Lecture Notes: Fitting a Nanobody to a Lysine-Rich Face of a Putative Endonuclease

The target is a putative bacterial endonuclease, and the sequence shown may be only one domain of it. The binder is a nanobody, a single antibody domain that makes contact mainly through three loops, CDR1, CDR2 and CDR3. Every structure and every binding effect below was computed, not measured; the effects are plausible, but they remain predictions.

Target sequence: MKTSYVYILTNKYRTTFYIGITSELTKRIAEHQLGKGSLFTAKYNLKYLIYYEEFLDIQQAIKREKQLKSWKKDWKIDLVKKKNPELKTIELI
Starting nanobody: QVQLVESGGRLVQTGGSLRLSCAASGDTFSDLEMGWFRQAPGKEREFVAAINSGDGDTYYADSVAGRFTISRDNAKNTVALQMNSLKPEDTAIYYCAAEKERIRGGPKTYWGQGTQVTVSS

Structure prediction before any mutation:
Amino acid sequence: MKTSYVYILTNKYRTTFYIGITSELTKRIAEHQLGKGSLFTAKYNLKYLIYYEEFLDIQQAIKREKQLKSWKKDWKIDLVKKKNPELKTIELI
Amino acid sequence: QVQLVESGGRLVQTGGSLRLSCAASGDTFSDLEMGWFRQAPGKEREFVAAINSGDGDTYYADSVAGRFTISRDNAKNTVALQMNSLKPEDTAIYYCAAEKERIRGGPKTYWGQGTQVTVSS
């Protein structure tokens, strides 16, 4: 089984949030940090991982991604703060 | 897959206004990062404006900030670019762009056919 991830990136000031989905979280975050993650996240300077969830079922990951994209900004912030109250960057190893 | 169709490009005079529209189809519109790029003859395609899929935050190139406004209508699956105080240097083919994250293979970018904007002096 391959793990799928839904993740949240933010900018330096934690004012804008991007919802992403991937099967290779460490690789994908490294691409974003190099400004090569996407045409738009590079323009927004969205480089900082602050949240992720793991899924064994790819369809559950897709459903969660769509759900989070539909949420208001404050709801996304509230979700992240439950485990990461200071919106600190998560470093992957 | 995603299809994008731009409209609204035409000839306008310096100082004029113009509204471009982009209709999207073929996927869930609210999931897409959306934006506008432009390309003048003999130049590389350059970023103009973008609007976030989630919160609707907007971003602009320095050359258009304060003059252009991007907006999206998720009910109509459209993105618009309101262009005010147009200058001859805004003359270009304007392309609507969309990007969708994929679990495998990374992001996929979709482009429209372009719509010509010409600003005369």

Residues are numbered sequentially along each chain. The target site is strongly basic, with Lys2, Arg28, Lys43, Lys66, Lys69, Lys72 and Lys76 around its rim. Between them lie a greasy, aromatic patch (Leu39, Phe40, Tyr44) and a small hydrophobic pocket (Ile21, Ile58, Ile62) beside Ser23. In the starting model, binder acids Asp31, Asp55, Asp57 and Glu101 paired with basic target residues, while binder Ile103 filled the pocket. At each step, substitutions were made in the current best design, the parent, and a variant replaced it only if it was a better predicted binder.

1. Step 1 combined G35I, at the end of CDR1, with I51V in CDR2. The variant was a poorer predicted binder, so the parent stayed. Gly35 had only grazed target Phe40, and Ile35 only grazed Leu39. Residue 51 lost its backbone hydrogen bond to Tyr44, a likely cost, although Phe47 and Tyr59 of the binder gained contacts with Tyr44 and Phe40.

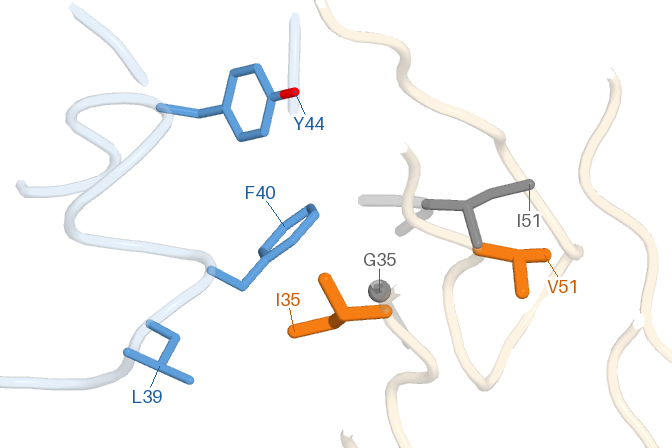
Close-up of G35I and I51V, with the old side chains gray, the new ones orange, and target residues Leu39, Phe40 and Tyr44 blue. Each close-up shows one of several predicted models, with close polar atoms joined by dashes; the text counts only contacts that most of the models share.

2. Step 2 paired Y59L in CDR2 with A97Y at the start of CDR3. The predicted effect was neutral, and the parent was kept. Tyr59 had hydrogen bonded to target Thr16 and packed on Thr16 and Tyr44; Leu59 packed on Lys43 and Tyr44 instead. Tyr97 gained contact with Leu39. Leucine is also nonpolar, which may be why the exchange was tolerated.

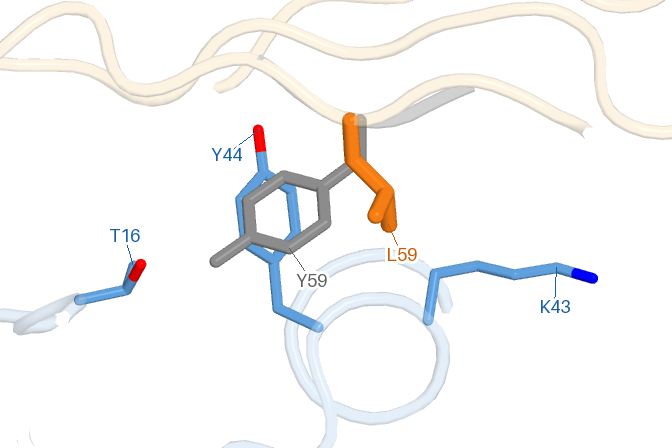
Close-up of Y59L, with target residues Thr16, Lys43 and Tyr44.

3. Step 3 made two CDR3 substitutions, E99K and R104K. The predicted effect was strongly negative, and the parent stood. Glu99 had hydrogen bonded to Ser38 and to the backbone of Leu39, and had packed against Phe40; Arg104 had sat near Lys2, a like charge that lysine would keep. The variant's placement could not be modelled reliably. Reversing the charge at residue 99 probably suited this basic site badly.

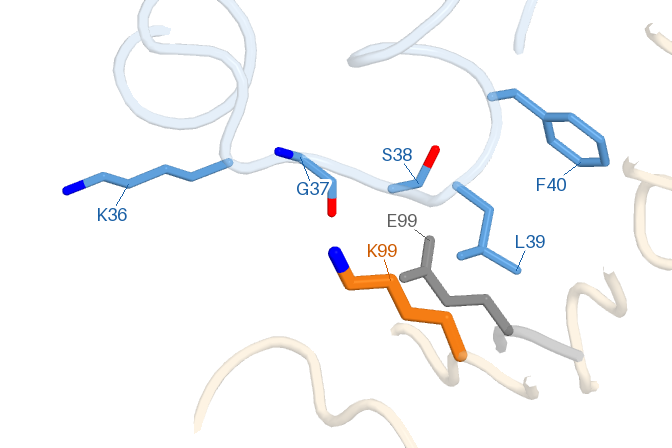
Close-up of E99K, with target residues Lys36, Gly37, Ser38, Leu39 and Phe40.

4. Step 4 joined G35D in CDR1 to P107R in CDR3. This was a far poorer predicted binder and was not carried forward. Pro107 had packed on target Arg28 and Ser38, while Gly35 had touched Phe40 only lightly. Again no trustworthy placement emerged, so the new contacts are unknown. An arginine at 107 would bring like charge towards Arg28, a plausible source of repulsion.

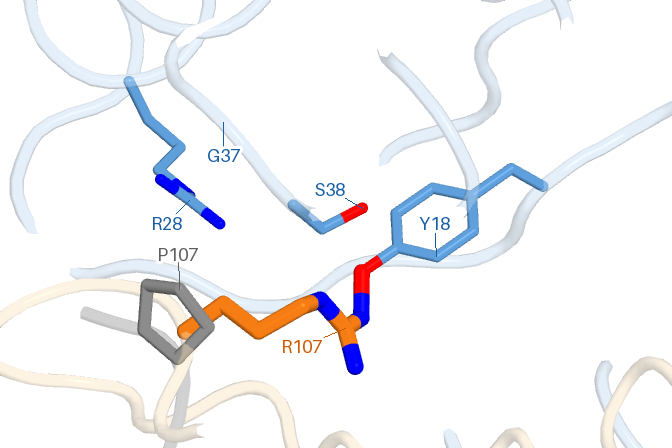
Close-up of P107R, with target residues Tyr18, Arg28, Gly37 and Ser38.

5. Step 5 brought together N52M in CDR2 and R104H in CDR3. The variant was a far better predicted binder and became the parent, carrying both substitutions. Asn52 had hydrogen bonded to the backbone of Phe17, and its own backbone to Tyr44. Met52 instead packed on Thr16, Tyr18, Tyr44 and Leu46, a setting that suits a nonpolar side chain. His104 packed on Lys2 and hydrogen bonded to Ser23. The two contributions cannot be separated.

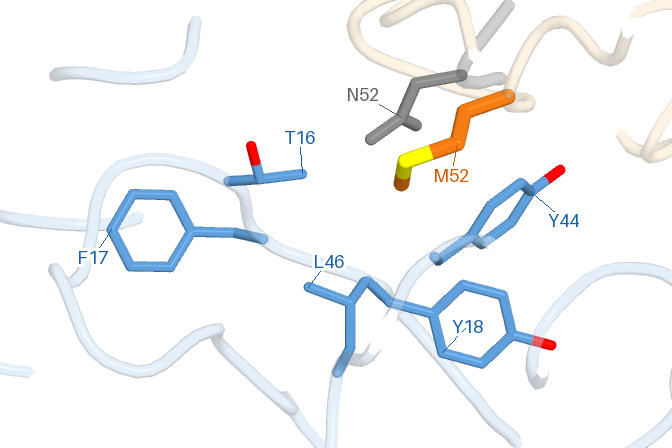
Close-up of N52M, with target residues Thr16, Phe17, Tyr18, Tyr44 and Leu46.

6. Step 6 tried I51V again, now with A98Q in CDR3. The predicted effect was strongly negative; the parent did not change. Neither site altered its contacts: residue 51 still skimmed Tyr44, and residue 98 still skimmed Phe40. Elsewhere, binder Glu33 lost its hydrogen bond and packing with Tyr44, while Asp57 gained a salt bridge with Lys73. These shifts do not explain so large a drop.

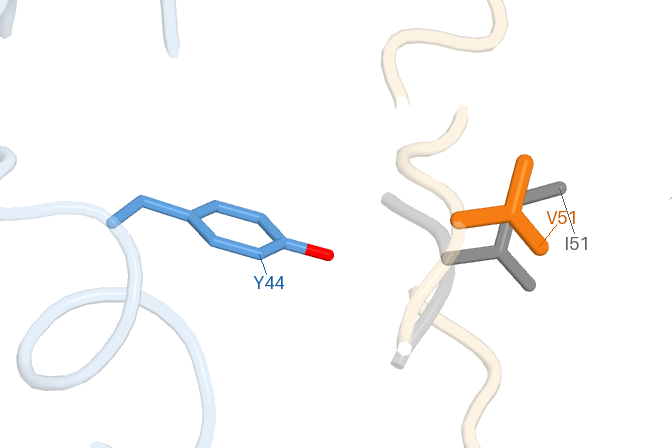
Close-up of I51V, with target residue Tyr44.

7. Step 7 reversed one earlier change with M52N and added D55W in CDR2 and A98L in CDR3. It was a far poorer predicted binder, so Met52 stayed in the parent. Asn52 recovered its hydrogen bond to the backbone of Phe17 but gave up the packing on Tyr18, Tyr44 and Leu46. Trp55 packed on Phe17, Ile19, Lys73 and Lys76, replacing the salt bridge Asp55 had made with Lys76. Losing methionine's greasy contacts probably hurt, but three substitutions changed at once.

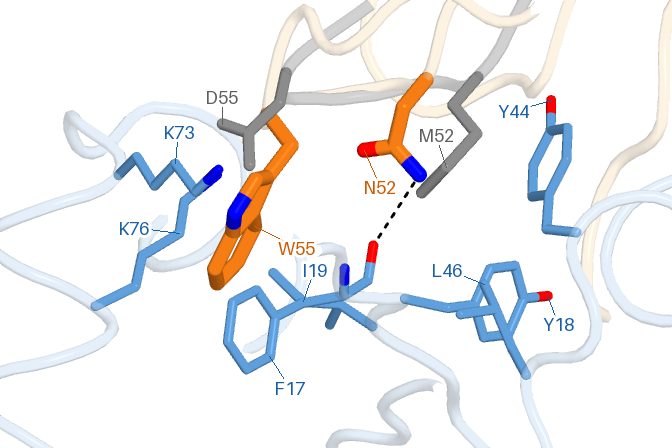
Close-up of D55W and M52N, with target residues Phe17, Tyr18, Ile19, Tyr44, Leu46, Lys73 and Lys76.

8. Step 8 put I103H and P107T into CDR3. The predicted effect was negative, and large; the parent held. His103 kept the backbone pairing with Ser23 and the contacts with Ile21 and Ile58, but lost Ile62. Thr107 still met Ser38 but no longer Arg28. Histidine is more polar than isoleucine, so it was probably less at home among the target's isoleucines.

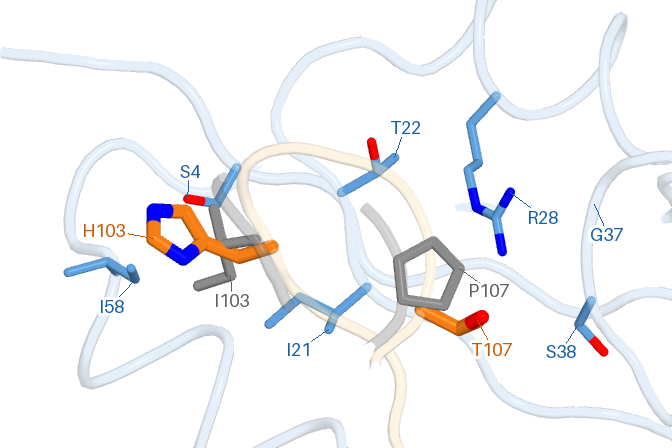
Close-up of I103H and P107T, with target residues Ser4, Ile21, Thr22, Arg28, Gly37, Ser38 and Ile58.

9. Step 9 combined Y59L in CDR2 with E101F in CDR3. The result was a far poorer predicted binder, and neither substitution was kept. Leu59 again packed on Lys43 and Tyr44. Glu101 had hydrogen bonded to Tyr7 and Tyr18 and formed a salt bridge with Arg28; Phe101 merely packed on Tyr18 and Ser38. Phenylalanine's side chain cannot make those polar contacts, which may account for part of the loss.

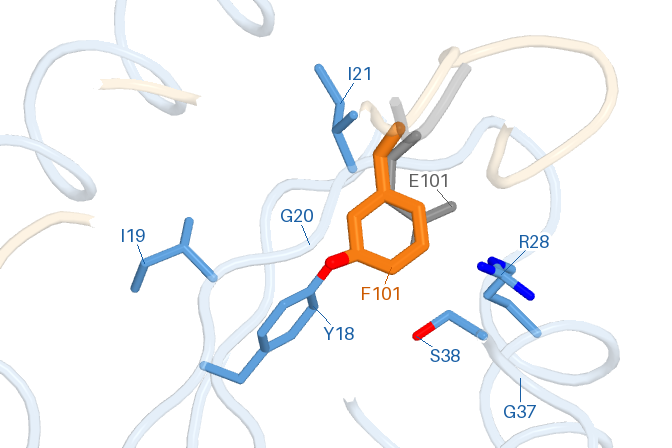
Close-up of E101F, with target residues Tyr18, Ile19, Gly20, Ile21, Arg28, Gly37 and Ser38.

10. Step 10 tested D55N in CDR2 with E101S in CDR3. The predicted effect was strongly negative, leaving the parent in place. Asp55 lost its salt bridge with Lys76, but Asn55 paired backbone to backbone with Lys69, packed on Ser70 and hydrogen bonded to the backbone of Trp71. Ser101 exchanged Tyr7, Tyr18 and Arg28 for a hydrogen bond to Glu65. With so many new contacts, the model offers no clear reason for the drop.

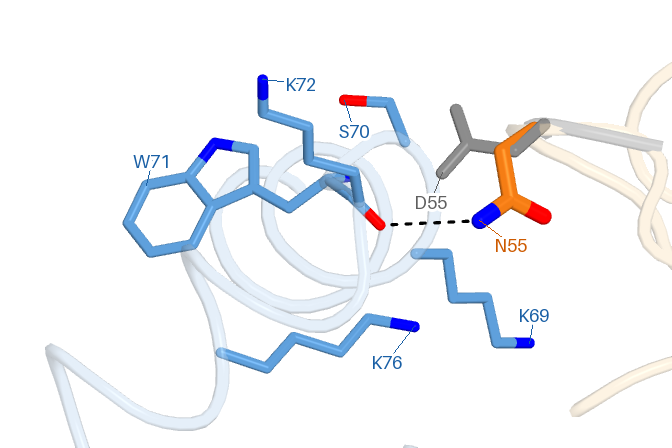
Close-up of D55N, the old binder laid onto the new pose, with target residues Lys69, Ser70, Trp71, Lys72 and Lys76.

11. Step 11 kept E101S but coupled it with G35I. This was a better predicted binder, and both substitutions entered the parent. The whole pose shifted. Ile35 now packed on Leu39, a match of two nonpolar side chains that may have helped. Ser101 hydrogen bonded to Glu65, as in step 10, and binder Glu33 formed a salt bridge with Lys69. The pair was tested together, so the gain belongs to neither alone.

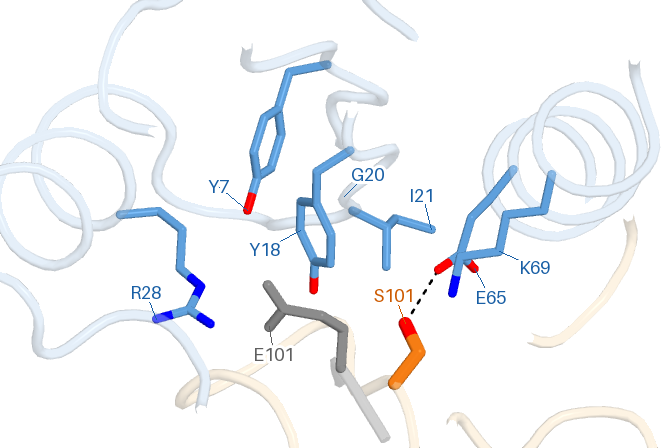
Close-up of E101S, with target residues Tyr7, Tyr18, Gly20, Ile21, Arg28, Glu65 and Lys69.

12. Step 12 introduced E99F and H104T, both in CDR3. The variant was a far poorer predicted binder, and the parent was retained. Glu99 had packed on Ser38 and Leu39 and hydrogen bonded to the backbone of Leu39; His104 had hydrogen bonded to Ser23. The model gave no dependable placement for the replacements. A phenylalanine side chain cannot hydrogen bond as glutamate's did, one likely cost.

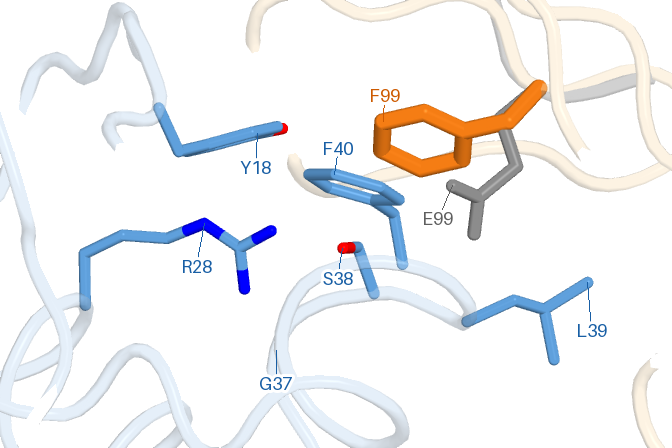
Close-up of E99F, the variant laid onto the earlier design's pose, with target residues Tyr18, Arg28, Gly37, Ser38, Leu39 and Phe40.

13. Step 13 changed three residues: S53G in CDR2, and E99Q and I103R in CDR3. The predicted effect was strongly negative, and the parent went on unaltered. Ser53 had only brushed Lys69, but Glu99 held the Leu39 backbone and Ile103 packed on Ile21, Thr22, Ser23 and Ile58. The variant's position was too uncertain to read. A large, charged arginine probably fitted the hydrophobic pocket poorly.

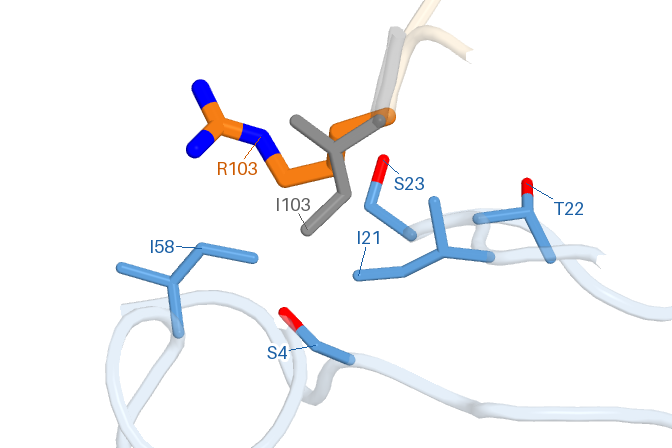
Close-up of I103R, with target residues Ser4, Ile21, Thr22, Ser23 and Ile58.

14. Step 14 enlarged two side chains, with G54F in CDR2 and T109Y in CDR3. It proved a far poorer predicted binder, and the parent remained. Phe54 packed on Lys69 and Ser70, and Tyr109 added a hydrogen bond to the backbone of Leu39. Yet neighboring Asp55 lost its backbone pairing with Lys69 and its salt bridge with Lys76, and Ile35 lost Leu39. The bulk may have cost more than it added.

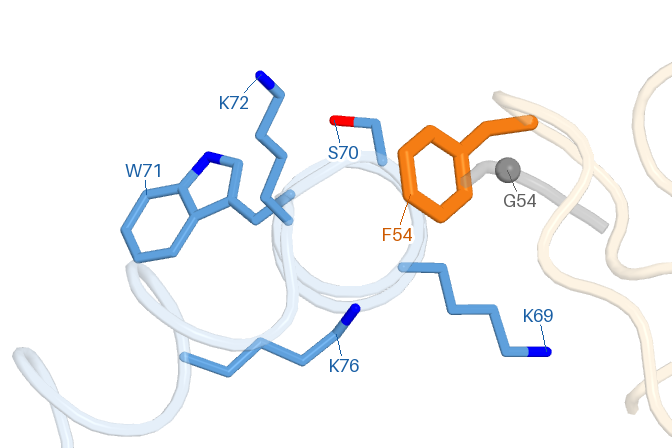
Close-up of G54F, with target residues Lys69, Ser70, Trp71, Lys72 and Lys76.

15. Step 15 joined E33D in CDR1, D55N in CDR2 and I103V in CDR3. The predicted effect was positive, and all three passed into the parent. Asp33 gave up the salt bridge Glu33 had made with Lys69. Asn55 lost the one with Lys76, kept the backbone pairing with Lys69, and added Ser70 and the backbone of Trp71. Val103 kept its pocket and backbone contacts and also reached Ile62. Valine is as nonpolar a choice as the pocket seems to ask for, but the three effects were not separated.

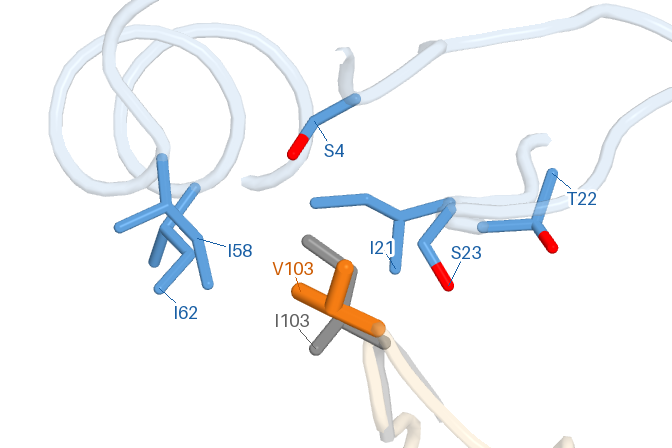
Close-up of I103V, with target residues Ser4, Ile21, Thr22, Ser23, Ile58 and Ile62.

16. Step 16 substituted Y59D in CDR2 and R102L in CDR3. This variant was a far poorer predicted binder and was set aside. Tyr59 had packed on Thr16, Phe40 and Tyr44; Asp59 kept only Tyr44, through packing and a hydrogen bond. Residue 102 grazed Ile21 before and after. A small, charged side chain probably covers the aromatic patch less well than tyrosine.

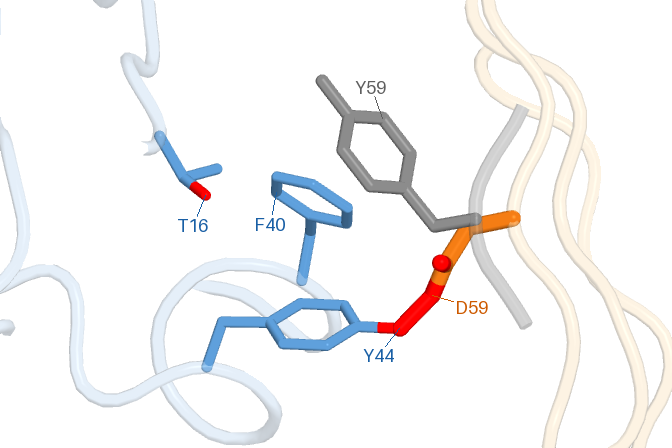
Close-up of Y59D, with target residues Thr16, Phe40 and Tyr44.

The best design overall was therefore the parent from step 15, with E33D, G35I, N52M, D55N, E101S, I103V and R104H. It was a far better predicted binder than the starting nanobody, and its modelled interface was confident.

Final nanobody: QVQLVESGGRLVQTGGSLRLSCAASGDTFSDLDMIWFRQAPGKEREFVAAIMSGNGDTYYADSVAGRFTISRDNAKNTVALQMNSLKPEDTAIYYCAAEKSRVHGGPKTYWGQGTQVTVSS

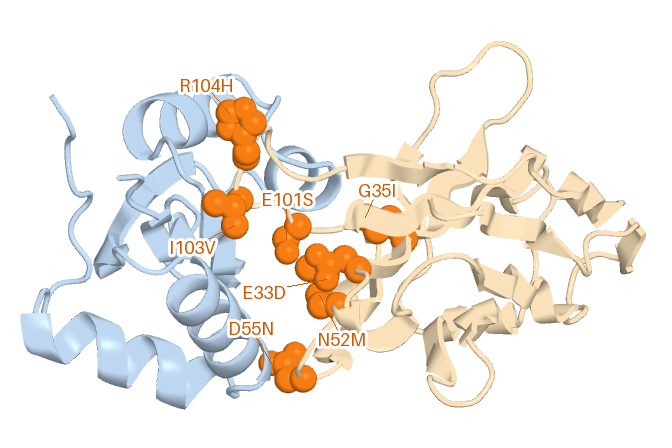
The whole final complex, with the target pale blue, the binder pale orange, and the side chains that differ from the start shown as orange spheres.

What this target wants from a binder, as far as the predictions go, is a greasy core with well-placed polar contacts around it. Residue 103 carries the pocket at Ile21, Ile58 and Ile62: isoleucine and valine were favored there, while variants with histidine or arginine fell far behind. Residue 99 favors glutamate, which holds the Leu39 backbone; lysine, phenylalanine and glutamine all appeared in failed combinations. Residue 59 favors tyrosine over aspartate, with leucine neutral in one pairing and part of a large loss in another.

Methionine at 52 and isoleucine at 35 suit the nonpolar patch, though isoleucine did so only in the company of E101S. Asparagine at 55 and serine at 101 offer hydrogen bonds, yet they failed together before Ile35 was present, so their value seems to depend on context. Histidine at 104 can bond to Ser23. Asp31, never substituted, kept a salt bridge with Lys66 in the final model.

The predictions advise against positive charge at 99, 103 or 107, an acid at 35 or 59, and bulk at 54. Most of these came with other substitutions, so each is best treated as a lead to test singly.